The target was a carbohydrate-binding protein with this sequence: MFKNGVLTPDMVSQGEPVTVEYDGLLSRCGADHIYLHYGFDGWHDSRTIPMSHRPVAGYMATVVADGSEEVNFCFKDSANNWDNNSGWNWNCKIK

The starting antibody Fv, numbered sequentially along each chain (H: heavy, L: light, target residues unprefixed), was: VH: QVQLVQSGAEVKKPGSSVKVSCKASGYTFTSRDLHWVRQAPGQGLEWIGWIDPEYGITEYNEKFKGKATITADESTNTAYMELSSLRSEDTAVYYCARFRSTNDRDYWGQGTLVTVSS VL: DIQMTQSPSTLSASVGDRVTITCRSSQSITSSSGSNLLEWYQQKPGKAPKLLIYKASTLQSGVPARFSGSGSGTEFTLTISSLQPDDFATYYCFQQYSPLATFGQGTKVEVK

Predicted structure:
Amino acid sequence: MFKNGVLTPDMVSQGEPVTVEYDGLLSRCGADHIYLHYGFDGWHDSRTIPMSHRPVAGYMATVVADGSEEVNFCFKDSANNWDNNSGWNWNCKIK
Amino acid sequence: QVQLVQSGAEVKKPGSSVKVSCKASGYTFTSRDLHWVRQAPGQGLEWIGWIDPEYGITEYNEKFKGKATITADESTNTAYMELSSLRSEDTAVYYCARFRSTNDRDYWGQGTLVTVSS
Amino acid sequence: DIQMTQSPSTLSASVGDRVTITCRSSQSITSSSGSNLLEWYQQKPGKAPKLLIYKASTLQSGVPARFSGSGSGTEFTLTISSLQPDDFATYYCFQQYSPLATFGQGTKVEVK
């Protein structure tokens, strides 16, 4: 699903990889480093990991869907700016 | 077994700083964030911030930006919180916490009392 | 920041009473997947808090069945169906819908 500069699957099976692609606000404003902030079932076990910049796909990261209901995520840059989808964040369902 | 063991109580003068430690064991220290929470005497819980121990990425409650600095040392499985420019209103118990996982409960340190008195 | 407001601040009750504590958030904390991202913690004097309920209504393992939670969106309740002596404590709601977590101010349940 593509929403506000983010591309992810709508749904994944528990334990399977989720690839998150990002070309949203932080990328369009010229951030030099973008991090994926993600967690499960209400931001549990959250991590903040660097995203890779790829020529075709923009910023990208892959995480394992280790939750029971959803993966929660948003983005930050190295200057402490967040892109949290105007407060809604993004979610990928886990089945 | 997961444990979070904090450094001992501190008595400090206004204007000084303090660094509280939280040693983690029983889980992979870099596998999730670690949080700090404070509780002033007779008051409620206040969330201070978190750290991703692998990359050192932090975020803070706005109230504590410029007051608290959270760091982590992977080699010793220890997180730290430093409070600067201490004032009497910084007197509180400070907890480190690993919040609930999908398949595991929450774990809290025993708390560290920091007393700031003139 | 998402503000969490509990009521009442203090509640006097007797053993056997039904106790209800409410928590309101300044914005919805229900995720797009329908999960209610609200937790309840119990804290006794001199002790660290402990988790009672997560996802608004799911009991943490080992928590007595007299505790229950409900609510969605911006309004949530914690209920103790028949108060026991061990239940005199302070209760906090907690959101982690945002990467910036927030506790409610707490509700002290004390002996009437």
């Amino acid at each position: 699903m593509f929403k506000n500069g983010v591309l992810t699957p709508d749904m994944v099976s528990q334990g399977e990889p989720v690839t998150v692609e990002y070309d949203g606000l932080l990328s369009r404003c010229g951030a030099d480093h973008i991090y994926l902030h993600y967690g499960f079932d209400g931001w549990h076990d959250s991590r903040t990991i660097p995203m890779s910049h790829r020529p075709v796909a923009g910023y990208m990261a892959t995480v394992v869907a280790d939750g029971s209901e959803e993966v929660n995520f948003c983005f930050k840059d190295s200057a402490n700016n967040w892109d949290n989808n105007s407060g809604w964040n993004w979610n990928c369902k886990i089945k | 077994q997961v444990q979070l063991v904090q450094s001992g109580a501190e008595v400090k003068k206004p204007g000084s700083s303090v660094k509280v430690s939280c040693k983690a064991s029983g889980y992979t220290f870099t596998s999730r964030d670690l949080h700090w929470v404070r509780q002033a005497p007779g008051q409620g819980l206040e969330w201070i911030g978190w750290i991703d121990p692998e990359y050192g990425i932090t975020e803070y409650n706005e109230k504590f930006k410029g007051k608290a600095t959270i760091t982590a040392d992977e080699s010793t499985n220890t997180a730290y919180m430093e409070l600067s420019s201490l004032r009497s209103e910084d007197t509180a118990v400070y907890y480190c916490a690993r919040f609930r996982s999908t398949n595991d409960r929450d774990y809290w340190g025993q708390g560290t009392l920091v007393t700031v008195s003139s | 920041d998402i503000q969490m407001t509990q009521s009442p601040s203090t509640l006097s009750a007797s053993v056997g009473d039904r106790v209800t504590i409410t928590c309101r958030s300044s914005q919805s904390i229900t995720s797009s997947s329908g999960s209610n991202l609200l937790e309840w913690y119990q804290q006794k004097p001199g002790k660290a808090p402990k988790l009672l309920i997560y996802k608004a209504s799911t009991l943490q393992s080992g928590v007595p069945a007299r505790f229950s939670g409900s609510g969605s969106g911006t309004e949530f309740t914690l209920t103790i169906s028949s108060l026991q002596p061990d239940d005199f404590a302070t209760y906090y709601c907690f959101q982690q819908y945002s990467p910036l977590a927030t506790f409610g101010q707490g509700t002290k349940v004390e002996v009437k």

All structures and binding effects described here were computed, and none was measured.

The first mutant was H:Glu59→Pro + H:Thr102→Ser. The glutamate had packed against and hydrogen-bonded to Trp82, and the threonine had bonded to Asp41. The predicted effect on binding, judged against the starting design, was a large reduction. No reliable complex emerged. Proline may have disturbed the backbone, but the two mutations could not be judged separately.

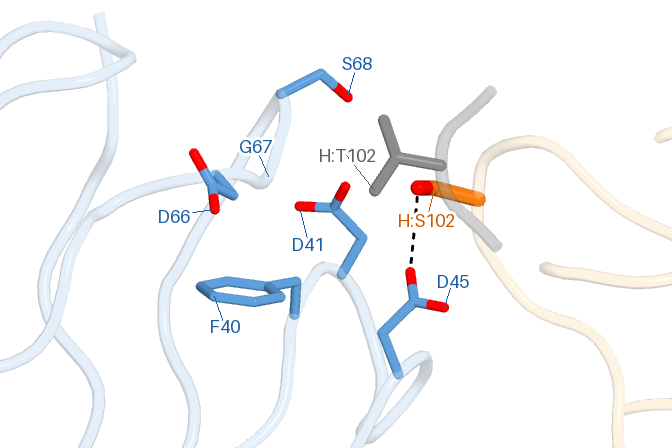
H:Thr102→Ser is shown near Asp41, Asp45 and Asp66, with the old side chain gray, the new one orange and target residues blue. Throughout, dashed lines are the polar contacts of just the one model drawn; some don't hold up in repeat predictions, and the text doesn't count them.

H:Arg32→Lys + H:Trp50→Asn changed an arginine salt-bridged to Asp45 and a tryptophan lying against His37, Thr48 and Trp82. Modelled with the target, this mutant appeared a far weaker binder. Its placement was uncertain, but a small, polar asparagine probably could not replace the broad aromatic ring.

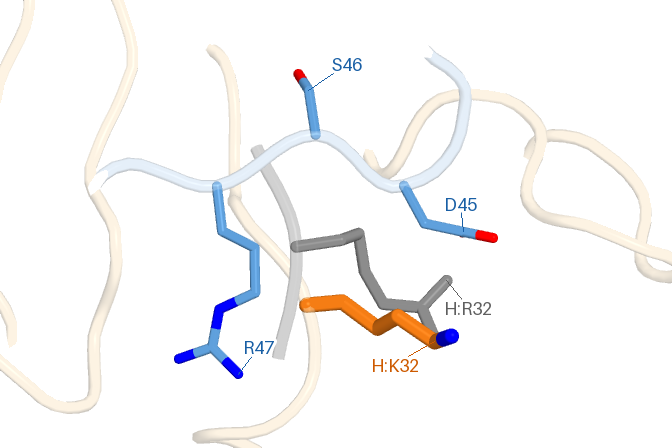
H:Arg32→Lys is shown with Asp45, Ser46 and Arg47.

In H:Tyr55→Val + L:Ser33→Met, the tyrosine had rested on Ile49 and Pro50, and the serine had hydrogen-bonded to Glu70. The pair made predicted binding much weaker. The model settled on no clear arrangement, though valine may have been too short to cover the nonpolar patch.

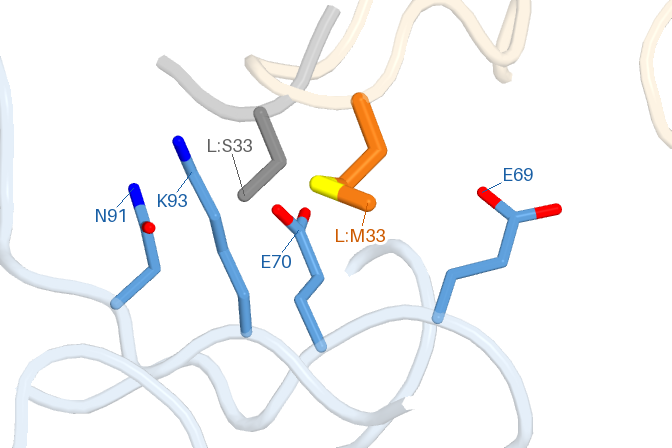
L:Ser33→Met is shown with Glu69, Glu70, Asn91 and Lys93.

H:Arg32→Lys + H:Thr102→Ser altered the partners of Asp45 and Asp41, respectively. With these mutations, the antibody was expected to bind far less tightly. No dependable structure explained why, but retaining a charge and a hydroxyl was evidently not enough.

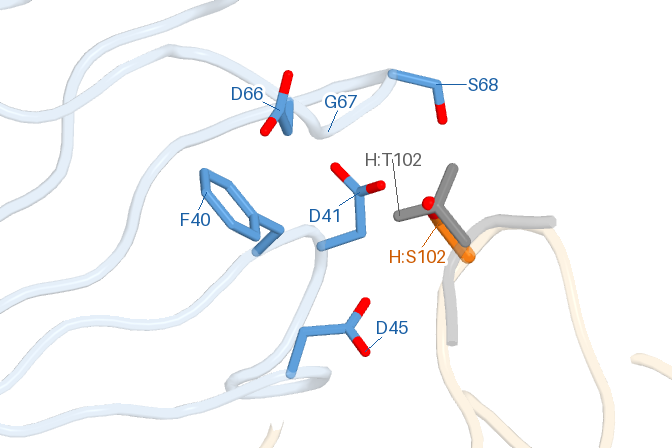
H:Thr102→Ser is shown with Asp41, Asp45 and Asp66.

L:Gln96→Thr + L:Ala101→Tyr changed a glutamine that grazed Trp43 and an alanine with no lasting target contact. The result was a gain in predicted affinity, and this mutant became the working design. L:Thr96 packed against Gly42 and hydrogen-bonded to its backbone, while L:Tyr101 lay against Trp43. Together, these contacts with one target loop probably outweighed the loss of the bond between H:Thr102 and Asp41.

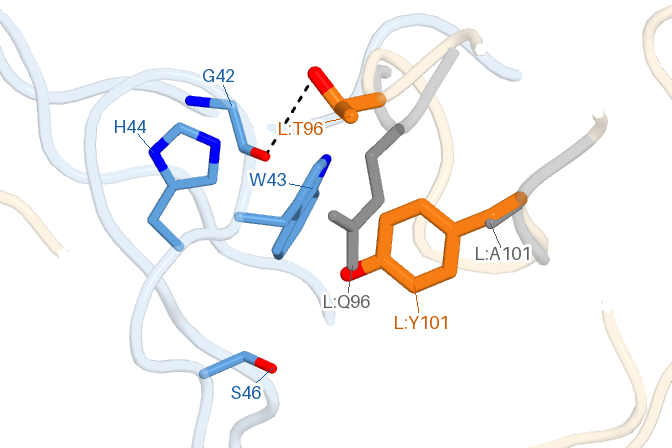
L:Gln96→Thr + L:Ala101→Tyr is shown with Gly42, Trp43 and His44.

Next came H:Asp52→Glu + H:Thr102→Arg. The aspartate had formed a salt bridge with Arg47 and bonded to the Thr48 backbone, while the threonine's backbone had bonded to Asp45. When the pair entered the working design, predicted binding declined. H:Glu52 still touched both residues but made neither polar link. H:Arg102 added hydrogen bonds to Gln14 and the Asp66 backbone, which apparently did not compensate.

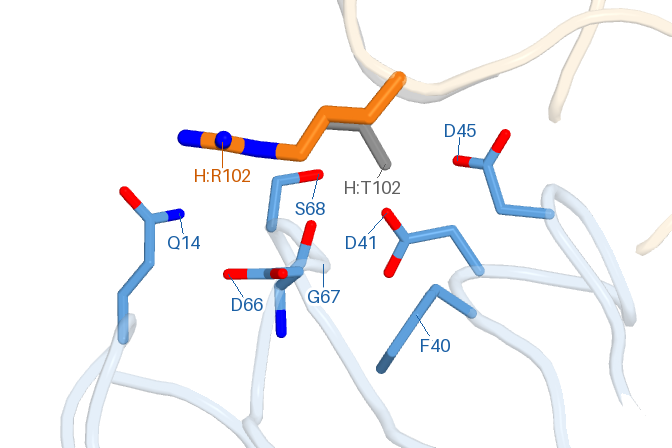
H:Thr102→Arg is shown with Gln14, Asp45, Asp66 and Gly67.

H:Arg32→Tyr + H:Thr102→Arg replaced two partners of Asp45, one held by a salt bridge and one by a backbone hydrogen bond. The computed effect on binding was a large reduction. The complex could not be modelled reliably, but a neutral tyrosine would have forfeited the charge pairing.

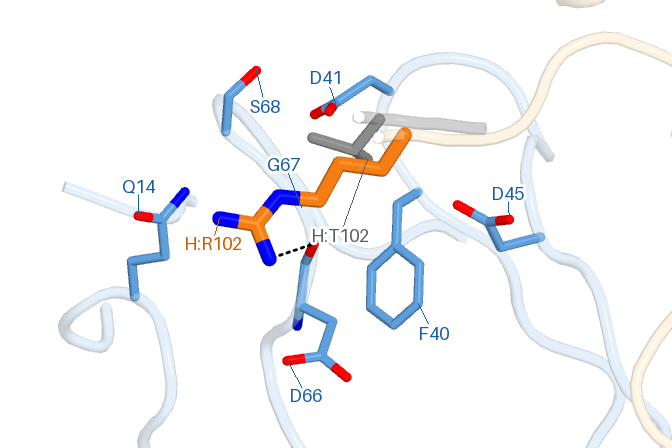
H:Thr102→Arg is shown near Gln14, Asp41, Asp45 and Asp66.

H:Asp52→Leu + H:Ser101→Ala changed the aspartate holding Arg47 and Thr48, and a serine that now only brushed His44 and Asp45. In the model, this mutant seemed a much weaker binder. Its contacts remained unresolved, although leucine, similar to aspartate in shape, could offer Arg47 no opposite charge.

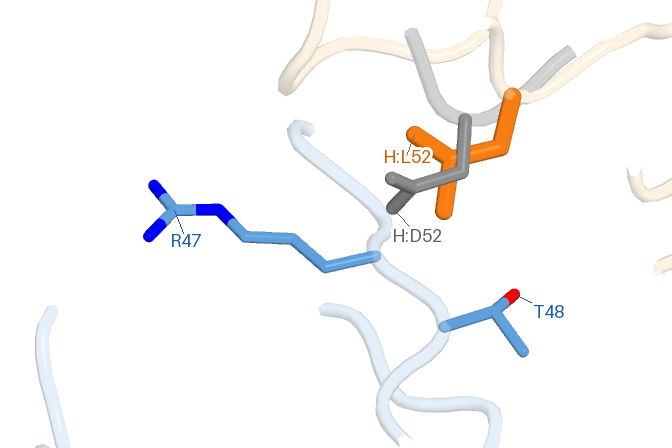
H:Asp52→Leu is shown with Arg47 and Thr48.

In L:Tyr97→Ala + L:Pro99→Ile, the tyrosine had bonded to Trp43 through its own backbone, and the proline had sat against His37 and Trp43. The mutations made predicted binding weaker. Alanine kept the backbone bond, while isoleucine left His37 and touched Trp43, Cys74 and Trp82. Some heavy-chain contacts with Arg47, Thr48 and Lys76 disappeared, suggesting a shift in fit that gains elsewhere did not repay.

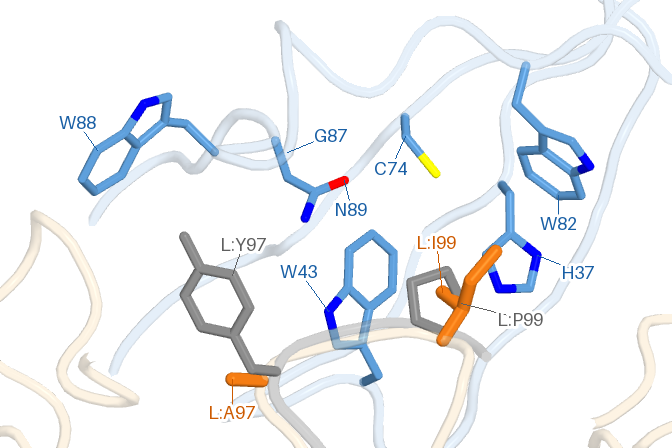
L:Tyr97→Ala + L:Pro99→Ile is shown with His37, Trp43, Cys74 and Trp82.

H:Ser31→Thr + L:Ser32→Lys replaced one serine skimming Asp45 and Arg47 and another hydrogen-bonded to Asn91. With this pair, the antibody was predicted to hold the target far less tightly. No trustworthy complex was obtained, leaving the cause open.

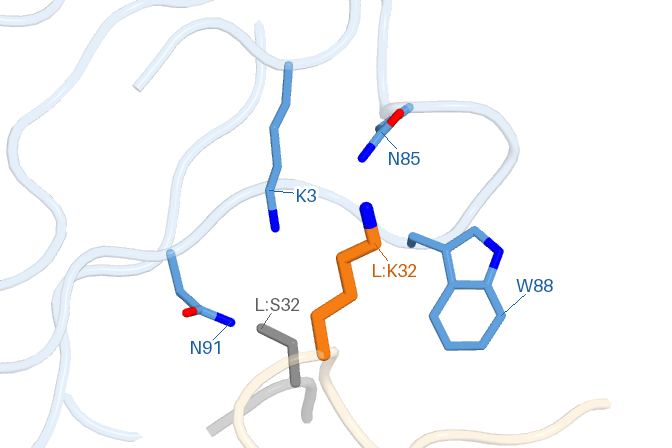
L:Ser32→Lys is shown with Lys3, Asn85, Trp88 and Asn91.

H:Tyr55→Ser + H:Ile57→His changed the ring covering Ile49 and Pro50, and an isoleucine touching Tyr35, Thr48 and Lys76. A large loss of predicted affinity followed. Serine merely grazed Thr48, and histidine exchanged Tyr35 for Trp82. H:Trp50 lost some packing, and the backbone bond between H:Asp33 and Ser46 broke. Reduced nonpolar cover may have loosened the hold on this target strand.

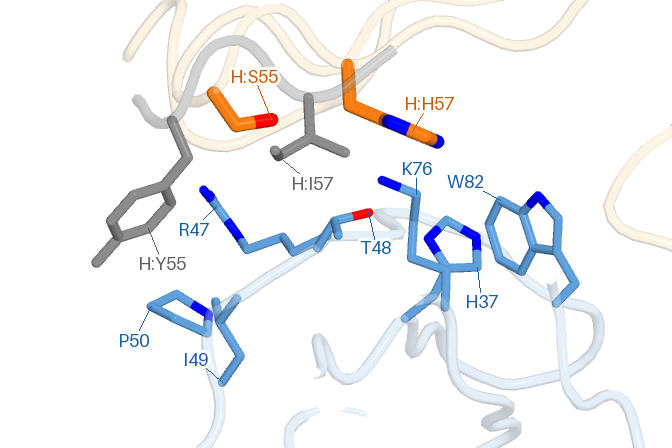
H:Tyr55→Ser + H:Ile57→His is shown with Thr48, Ile49, Pro50, Lys76 and Trp82.

H:Ser31→Asp + H:Ile57→Met altered the serine near Asp45 and Arg47, together with the same isoleucine. On their introduction, modelled binding declined steeply. Aspartate scarcely reached Arg47, and methionine missed Lys76. H:Asp52 lost its packing, and the backbone bond to Ser46 was again absent. Repulsion from Asp45 or methionine's flexibility could have contributed.

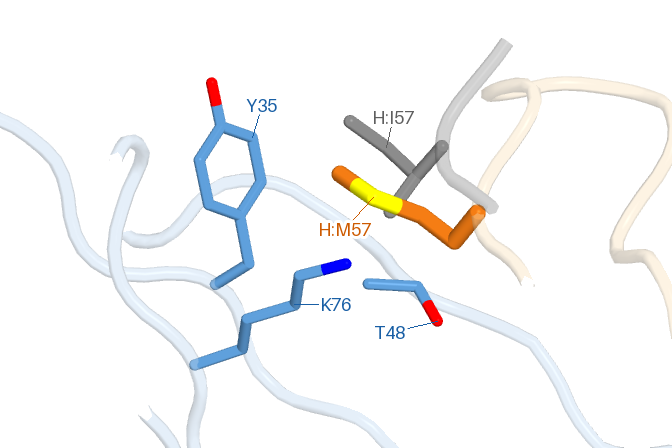
H:Ile57→Met is shown with Tyr35, Thr48 and Lys76.

H:Ser101→Thr + L:Ser98→Tyr changed two serines in glancing contact, the first with His44 and Asp45 and the second with Trp43. Relative to the working design, the predicted effect was a large reduction in binding. The bulkier side chains may have lacked room, but there was no reliable structure to confirm this.

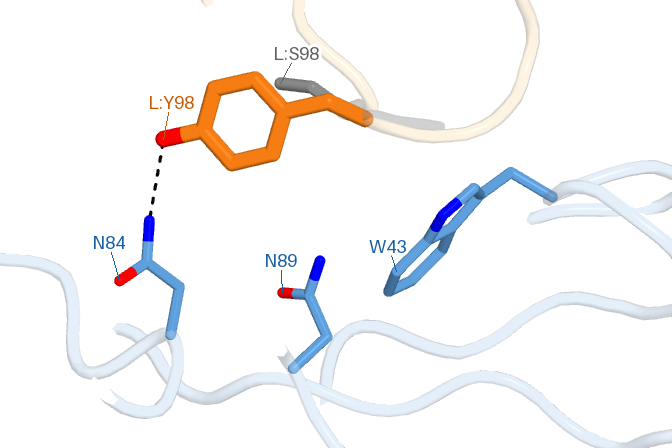
L:Ser98→Tyr is shown with Trp43, Asn84 and Asn89.

In H:Arg100→Gly + L:Pro99→Thr, the arginine had leaned on His44, and the proline on His37 and Trp43. The modelled mutant appeared a far weaker binder. It found no well-defined position on the target, perhaps because the mutations removed packing and made both loops more flexible.

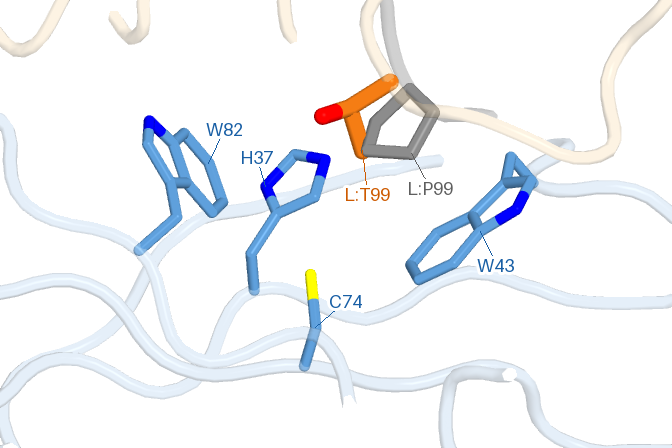
L:Pro99→Thr is shown with His37, Trp43, Cys74 and Trp82.

H:Asp52→Glu + H:Tyr55→Lys replaced the salt-bridge partner of Arg47 and the ring over Ile49 and Pro50. The pair weakened predicted binding. Both new residues hydrogen-bonded to Thr48, but the salt bridge, the ring's packing and the backbone bond to Ser46 were gone. As before, glutamate's extra length seemed to suit this site poorly.

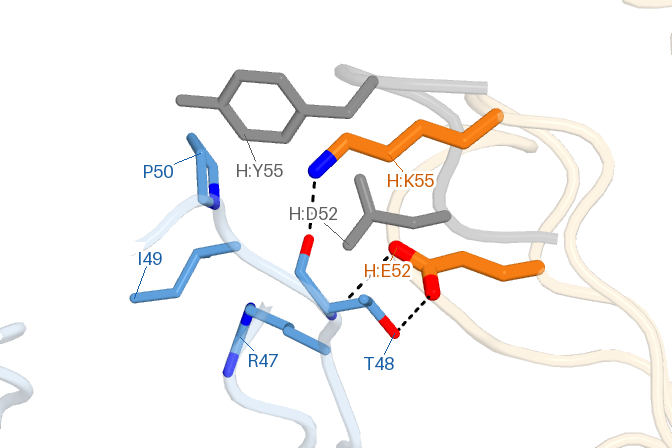
H:Asp52→Glu + H:Tyr55→Lys is shown with Arg47, Thr48, Ile49 and Pro50.

H:Ser31→Tyr + H:Arg32→Lys changed the lightly engaged serine and the arginine that both packed and paired with Asp45. With these mutations, the antibody was expected to bind much less tightly. Tyrosine only brushed Arg47, while lysine kept the salt bridge without the packing, and the backbone bond to Ser46 was lost. Arginine's flat guanidinium group may therefore have mattered beyond its charge.

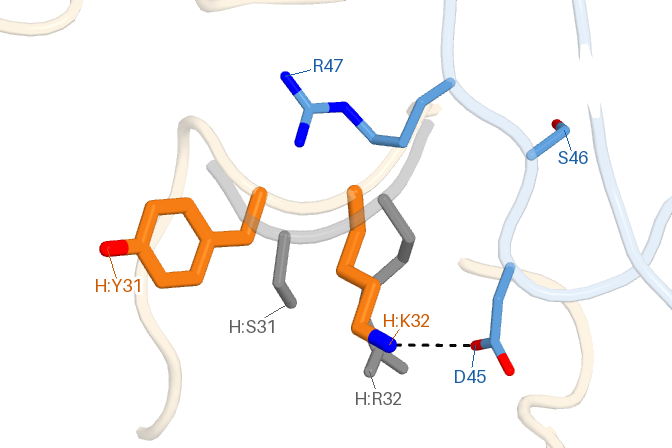
H:Ser31→Tyr + H:Arg32→Lys is shown with Asp45, Ser46 and Arg47.

H:Glu54→His + L:Ser33→Val replaced a glutamate salt-bridged to Arg47 and the serine bonded to Glu70. Predicted affinity rose, and this mutant became the working design. Histidine made little contact with Arg47, but valine packed against Glu70 and Lys93. L:Ser35 now bonded to Glu70, and H:Thr102 to the Asp66 backbone. The lost salt bridge was probably affordable because H:Asp52 still paired with Arg47, though neither mutation could be credited alone.

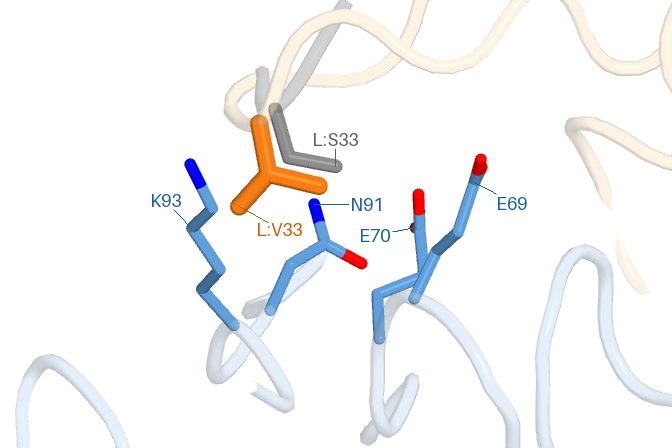
L:Ser33→Val is shown with Glu69, Glu70, Asn91 and Lys93.

The best design thus carried H:Glu54→His + L:Ser33→Val + L:Gln96→Thr + L:Ala101→Tyr and was predicted to bind far better than the start, in a confidently modelled complex. Its sequence was: VH: QVQLVQSGAEVKKPGSSVKVSCKASGYTFTSRDLHWVRQAPGQGLEWIGWIDPHYGITEYNEKFKGKATITADESTNTAYMELSSLRSEDTAVYYCARFRSTNDRDYWGQGTLVTVSS VL: DIQMTQSPSTLSASVGDRVTITCRSSQSITSSVGSNLLEWYQQKPGKAPKLLIYKASTLQSGVPARFSGSGSGTEFTLTISSLQPDDFATYYCFQTYSPLYTFGQGTKVEVK

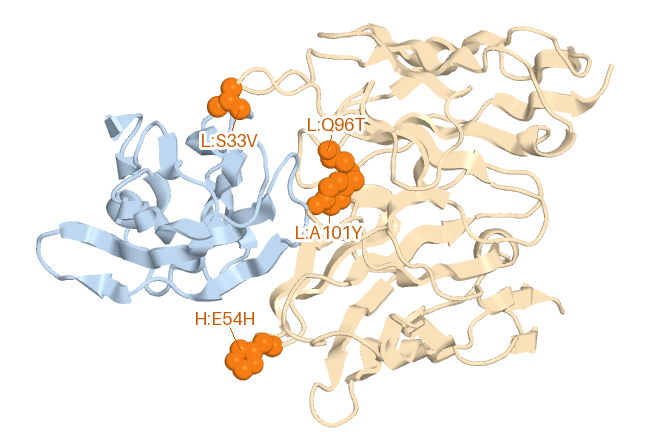
The whole final complex is shown with the target pale blue, the binder pale orange and the mutated side chains as orange spheres.

Overall, the predictions favored preserving the heavy chain's hold on the target from Asp45 to Pro50. That meant H:Arg32 against Asp45, H:Asp33 against Ser46, the short acidic H:Asp52 against Arg47, and aromatic or branched nonpolar packing from H:Trp50, H:Tyr55 and H:Ile57. In the light chain, they favored a small hydroxyl-bearing L:Thr96 and an aromatic L:Tyr101 at Gly42 and Trp43, a rigid L:Pro99 beside His37, and a compact nonpolar L:Val33, accompanied by H:His54. Because mutations came in pairs, these individual preferences remained inferences. The changes to avoid were those that traded the heavy chain's nonpolar packing for polar groups, disturbed the backbone bond to Ser46, or replaced H:Arg32 or H:Asp52, even with a residue of the same charge.